A binder for this site on a Bacteroidales ATP-binding protein has a mixed surface to satisfy. Leucines, isoleucines and loop phenylalanines need shelter from water, while the amides and charged groups among them need polar partners. Every structure and binding effect described here was computed; none was measured.

Target sequence, possibly a single domain: LLYVKAFIERMIELARHQNPCDTICFHTEISPADLILYADENLIAQVVINLLKNAIQAIGSQPDGRIELRAYCNDMEEIWIEIKNNGPEIPSEIAEHIFIPFFTTKENGSGIGLSISRQIMRLSGGSLTLLREKETTFILKFK

Starting minibinder: QNNSFFFFLLSEEQEEILEEELEEFFSTEPDDAEEAVRAIFRFETRLIRNRVLLDADDLEKIDEKFLEKNGYTKEEVREAAIRIYERNQ

Each round made swaps in the binder and compared the result with the reference, the best design up to that point. The starting minibinder was the first reference.

## Round 1: Two aromatic positions

F41Y and Y85R changed rings in helices 3 and 5 that lay against target Q119 and I100, respectively. The pair was predicted to impair binding severely and was discarded. No reliable bound structure emerged, so neither swap could be singled out.

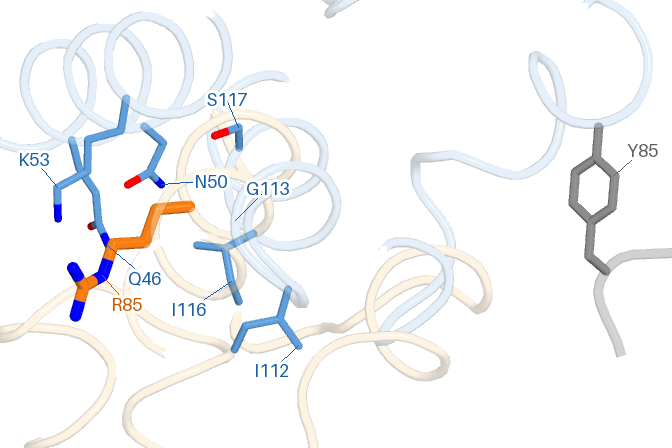
Y85R, with the variant overlaid on the earlier pose near target Q46, N50 and I116, has its old side chain gray, its new one orange and the target's residues blue. Throughout, dashed lines are the polar contacts of just the one model drawn; the discussion ignores those that don't recur across predictions.

## Round 2: Helices 1 and 4

F5W enlarged a ring touching target L14, and E60M neutralized a side chain beside target I112. Computed binding held level, and the reference stayed. W5 only grazed target L14, Q18 and I49, while M60 met target K106, suggesting that the added nonpolar surface found no snug pocket.

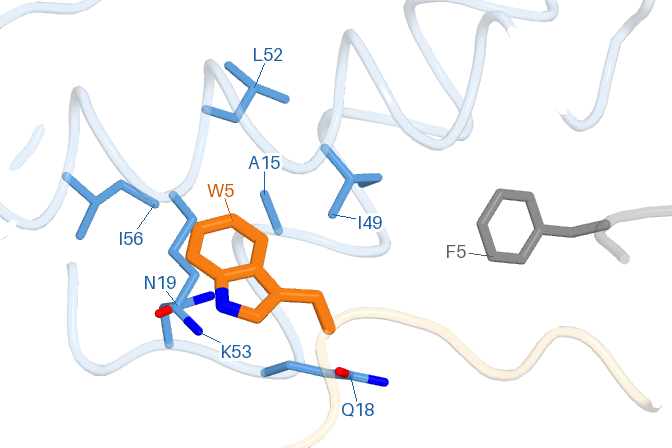
F5W is shown near target Q18, I49 and L52, with the old binder overlaid on the new pose.

## Round 3: The N-terminal loop

N3D put a charge on a residue with no lasting target contact. It was predicted to be tolerated but was not kept. The aspartate likewise found no partner, which probably explains the indifference.

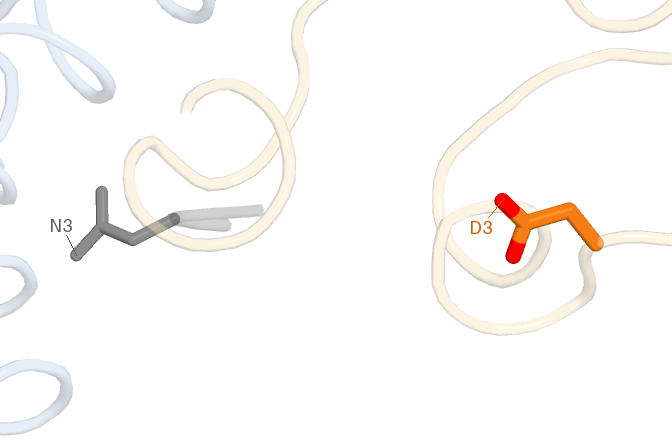
N3D is shown with the old binder overlaid on the new pose and no target residue close enough to draw.

## Round 4: The face of helix 3

E44D shortened a side chain resting on target I116, and I48Y replaced an isoleucine nestled among target I116, Q119, I120 and L123. Computed binding went down sharply, and both were dropped. The pose became uncertain; lost reach at 44 or crowding at 48 could have contributed.

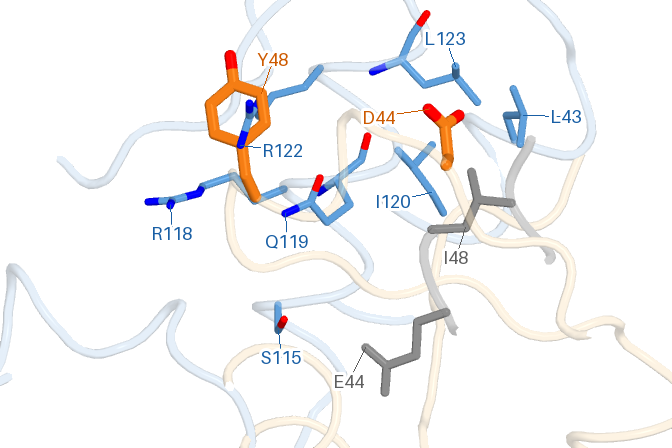
E44D and I48Y are shown near target Q119, I120 and L123, with the variant overlaid on the earlier pose.

## Round 5: Alanine in helix 4

A56R lengthened a residue that only brushed target N50, I112 and G113. It was predicted to be damaging and was rejected. R56 hydrogen-bonded to target N50 and N54, but binder E44 and I48 lost hold of target I116. The long side chain may have bought its polar bonds by displacing the binder.

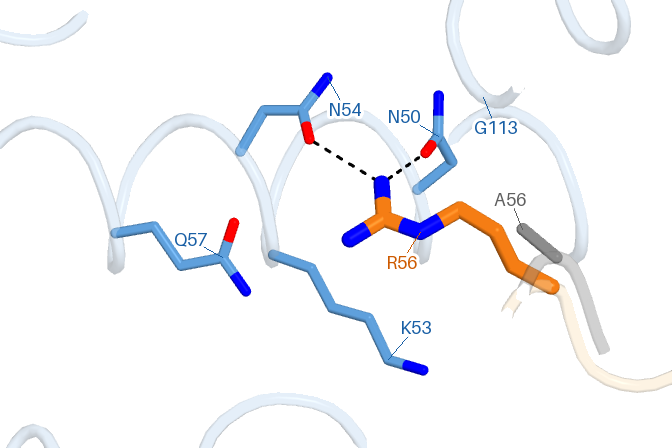
A56R is shown with target N50, K53 and N54.

## Round 6: Trading polarity

N3I altered the unengaged N-terminal loop, while I48Q put an amide where isoleucine had met target I116, Q119, I120 and L123. The variant scored far below the reference in prediction and was set aside. No dependable pose remained. I48Q was the likelier cause, since burying an amide among aliphatic groups is costly.

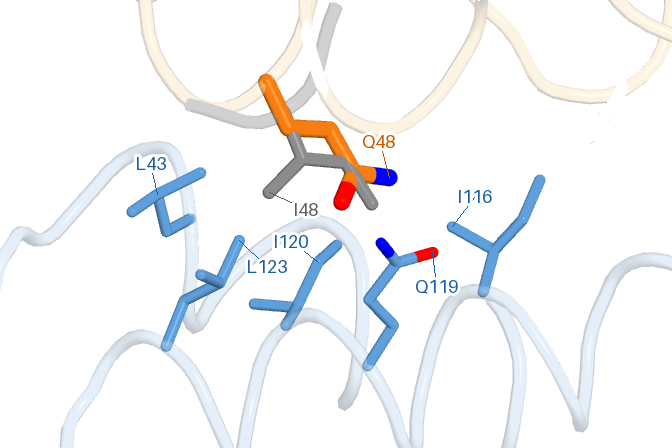
I48Q is shown with target I116, Q119, I120 and L123.

## Round 7: Charged side chains

E60R reversed a charge next to target I112. R78K changed a helix 5 arginine that touched target F102 and F103 and hydrogen-bonded to the F102 backbone. Predicted binding was essentially unchanged, and neither was adopted. R60 skimmed target T104 and K78 kept only the F103 contact, so the hydrogen bond appeared dispensable.

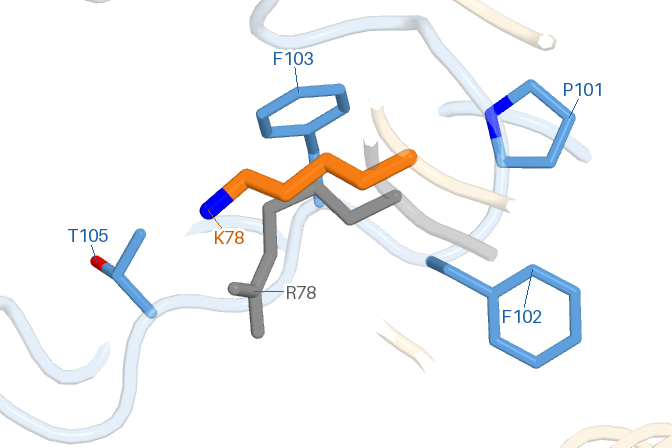
R78K is shown with target P101, F102 and F103.

## Round 8: Position 48 alone

I48Y was tested by itself, replacing the isoleucine against target I116, Q119, I120 and L123. It was predicted to impair binding greatly and was discarded. Again no trustworthy pose formed, so this swap sufficed for a loss like that of round 4. The patch apparently suits a compact aliphatic group better than a bulky ring or an amide.

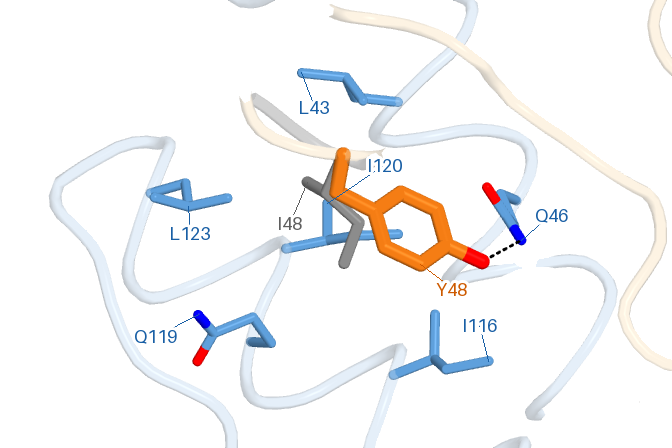
I48Y is shown with target L43, I116, I120 and L123.

## Round 9: Isoleucine in helix 5

I82F introduced a ring where isoleucine touched target I100 and F103. Computed binding scarcely moved, leaving the reference in place. F82 exchanged target F103 for H97. Binder A81 reached target P101 and R51 settled against target D40, but I48 lost target I116, so gains and losses may have cancelled.

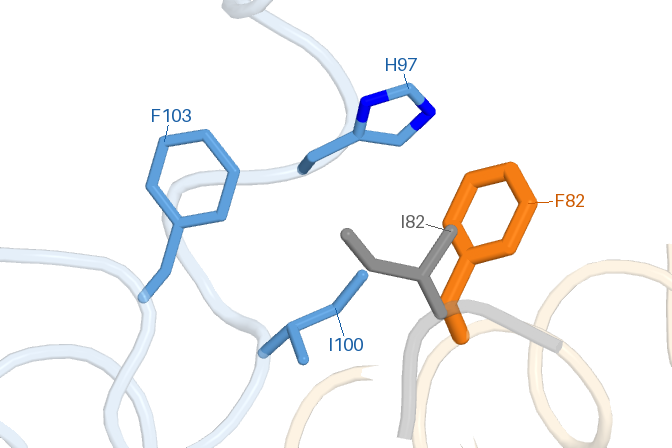
I82F is shown with target H97, I100 and F103.

## Round 10: Phenylalanine in helix 1

F6L trimmed a ring that had no persistent target contact. The swap was predicted to be neutral and was not retained. Leucine stayed disengaged too, consistent with the position contributing little in this pose.

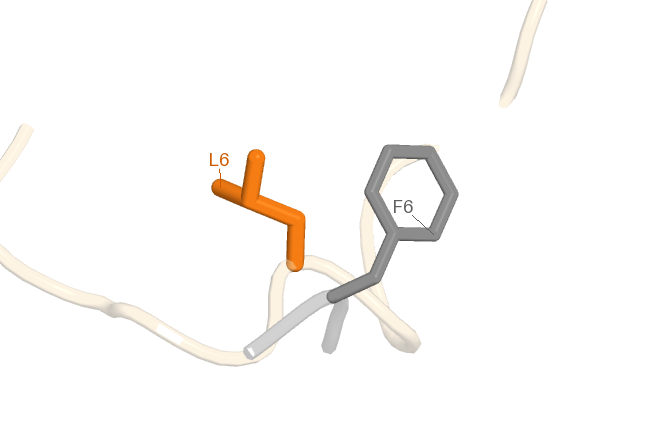
F6L is shown with the old binder overlaid on the new pose and no target residue within drawing range.

## Round 11: The central loop and helix 5

L53G removed a loop side chain touching target N42, L43 and Q46, and R78I replaced the arginine against target F102 and F103. Computed binding fell steeply, and the pair was abandoned. The complex could not be modelled reliably. Glycine may have loosened the loop, or branched isoleucine may have fitted poorly.

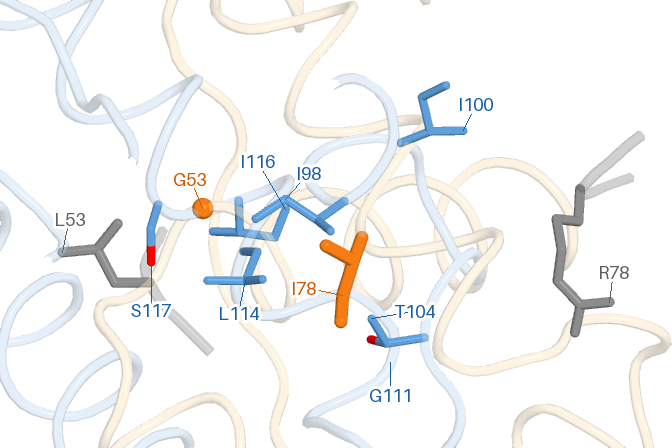
L53G and R78I are shown near target I100, T104 and I116, with the variant overlaid on the earlier pose.

## Round 12: Position 56 again

A56V modestly enlarged the alanine lying just within reach of target N50, I112 and G113. It was predicted to improve binding and became the reference. V56 pressed against target Q46, while binder E60 and K74 picked up target S110, E60 through a hydrogen bond. Valine probably filled space without the displacement suspected for arginine.

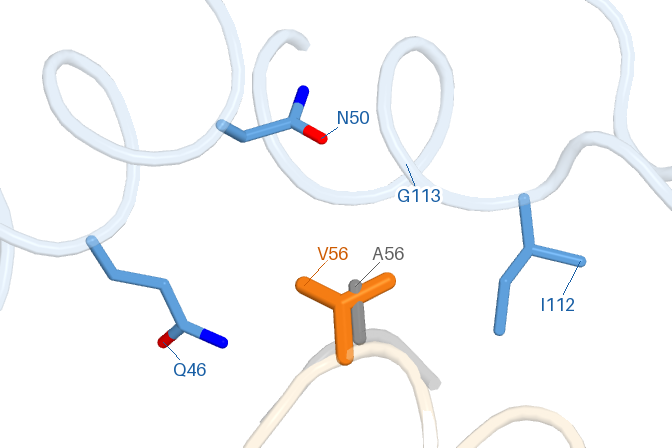
A56V is shown with target Q46, N50, I112 and G113.

## Round 13: Position 53 alone

L53A shortened the loop leucine, which now touched target N42 and L43. Computed binding went up, and the swap was kept. A53 reached both residues plus target Q46, and binder V56 shifted from Q46 to target N50 and G113. Despite a lost hydrogen bond between binder E44 and target Q119, a methyl group may have let the loop sit closer while remaining stiffer than glycine.

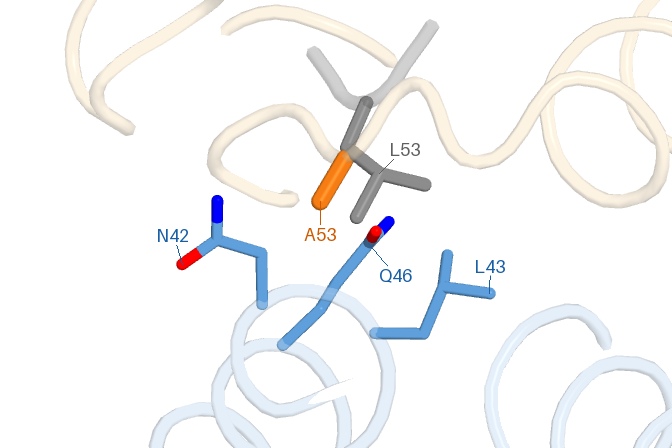
L53A is shown with target N42, L43 and Q46.

## Round 14: Two glutamates

E44R replaced the glutamate on target I116, and E60A shortened the one on target S110 and I112. The variant scored level with the reference in prediction and was not adopted. R44 hydrogen-bonded to target S115 and touched I116 and Q119, whereas A60 kept only target I112. Binder E64 also lost its hydrogen bond to target S110, so losses there may have offset a gain at 44.

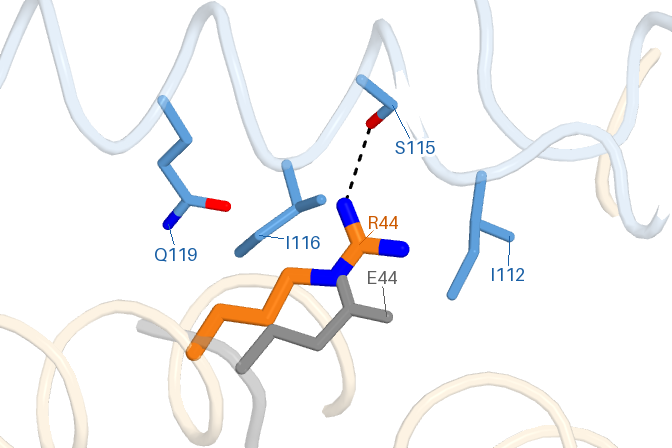
E44R is shown with target S115, I116 and Q119.

## Round 15: Helices 2 and 3

E15K reversed a charge away from the interface, and F41H changed the ring against target Q119. Together they were predicted to be advantageous and entered the reference. K15 remained unengaged and H41 only grazed Q119, while binder F5 gained target L14 and F6 gained target A45 and Q46. The swapped residues' own contacts did not explain the improvement.

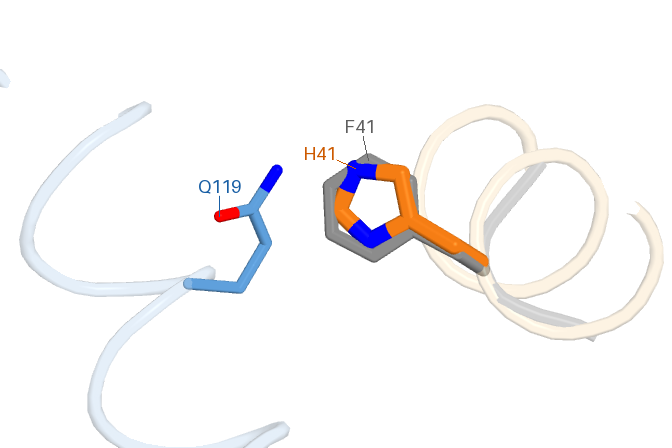
F41H is shown with target Q119.

## Round 16: Glutamate and aspartate

E44R again replaced the glutamate on target I116, now alongside D63H, at a helix 4 aspartate that hardly reached target I112. This variant scored above the reference in prediction and succeeded it. R44 lay along target S115, I116 and Q119, hydrogen-bonding to Q119 and to the side chain and backbone of S115. H63 covered target F102 and I112. Both plausibly suited these surfaces better than carboxylates, though neither was tested alone.

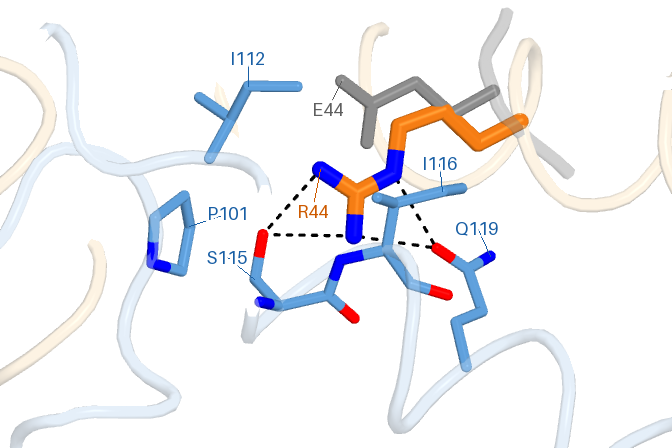
E44R is shown with target I112, S115, I116 and Q119.

## Round 17: Two loops

Q1N shortened the unengaged first residue, and L54A trimmed a leucine whose backbone hydrogen-bonded to target Q46. Computed binding went down, so both were rejected. That bond survived, but binder F6 left target N42, A45 and Q46, and F8 took over the last two. L54 may have helped position helix 1, although its effect was not isolated.

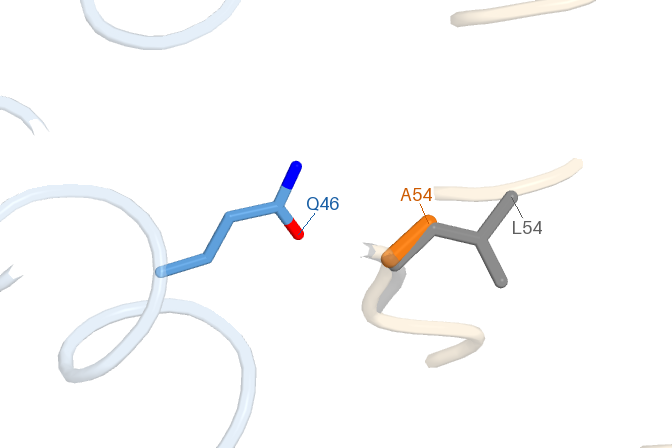
L54A is shown with target Q46.

## Round 18: Along helix 5

R78M changed the arginine on target F102 and F103, and Y85R the tyrosine on target I100. The pair was predicted to be tolerated, with no gain, and the reference stood. Those contacts persisted, and R85 added a hydrogen bond to the target E96 backbone. Long, flexible side chains apparently sufficed here. This cast suspicion on F41Y in round 1, though the background had changed.

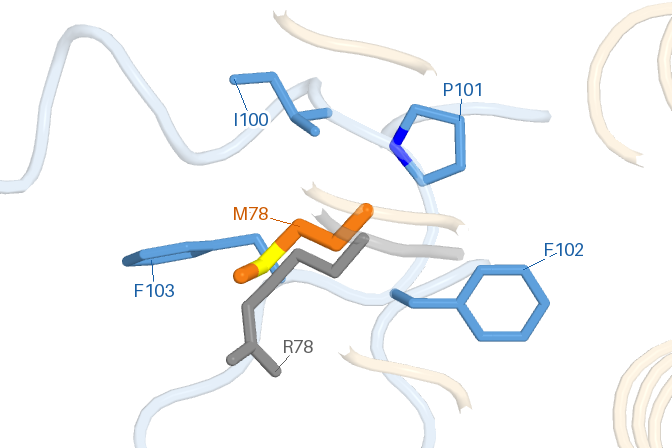
R78M is shown with target I100, F102 and F103.

## What the predictions favor

The best design came from round 16. It carried E15K, F41H, E44R, L53A, A56V and D63H, and was predicted to bind far better than the start, with a confidently modelled interface.

Final minibinder: QNNSFFFFLLSEEQKEILEEELEEFFSTEPDDAEEAVRAIHRFRTRLIRNRVALDVDDLEKIHEKFLEKNGYTKEEVREAAIRIYERNQ

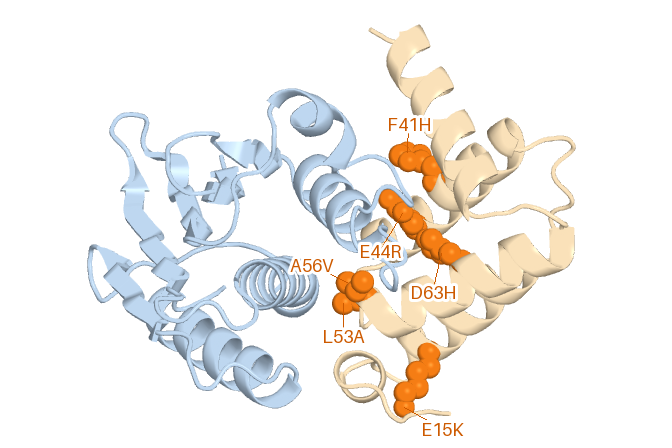
The final complex is shown with the target pale blue, the binder pale orange and side chains that differ from the start as orange spheres.

The predictions favor isoleucine at binder position 48, against target I120 and L123, and small nonpolar groups nearby: alanine at 53 beside target N42, L43 and Q46, and valine at 56 beside target N50, I112 and G113. As a pair, they favor arginine at 44, donating hydrogen bonds to target S115 and Q119, and histidine at 63, covering target F102 and I112.

Helix 5 should shelter target I100 through F103, though positions 78, 82 and 85 allow some variety. Binder F5 and F6 cover target L14 and A45, and binder R51 and D57 form salt bridges with target D40 and K53.

The clearest things to avoid are tyrosine at 48 and arginine at 56. Glutamine at 48, tyrosine at 41, glycine at 53 and alanine at 54 are also suspect, but were tried only alongside other swaps.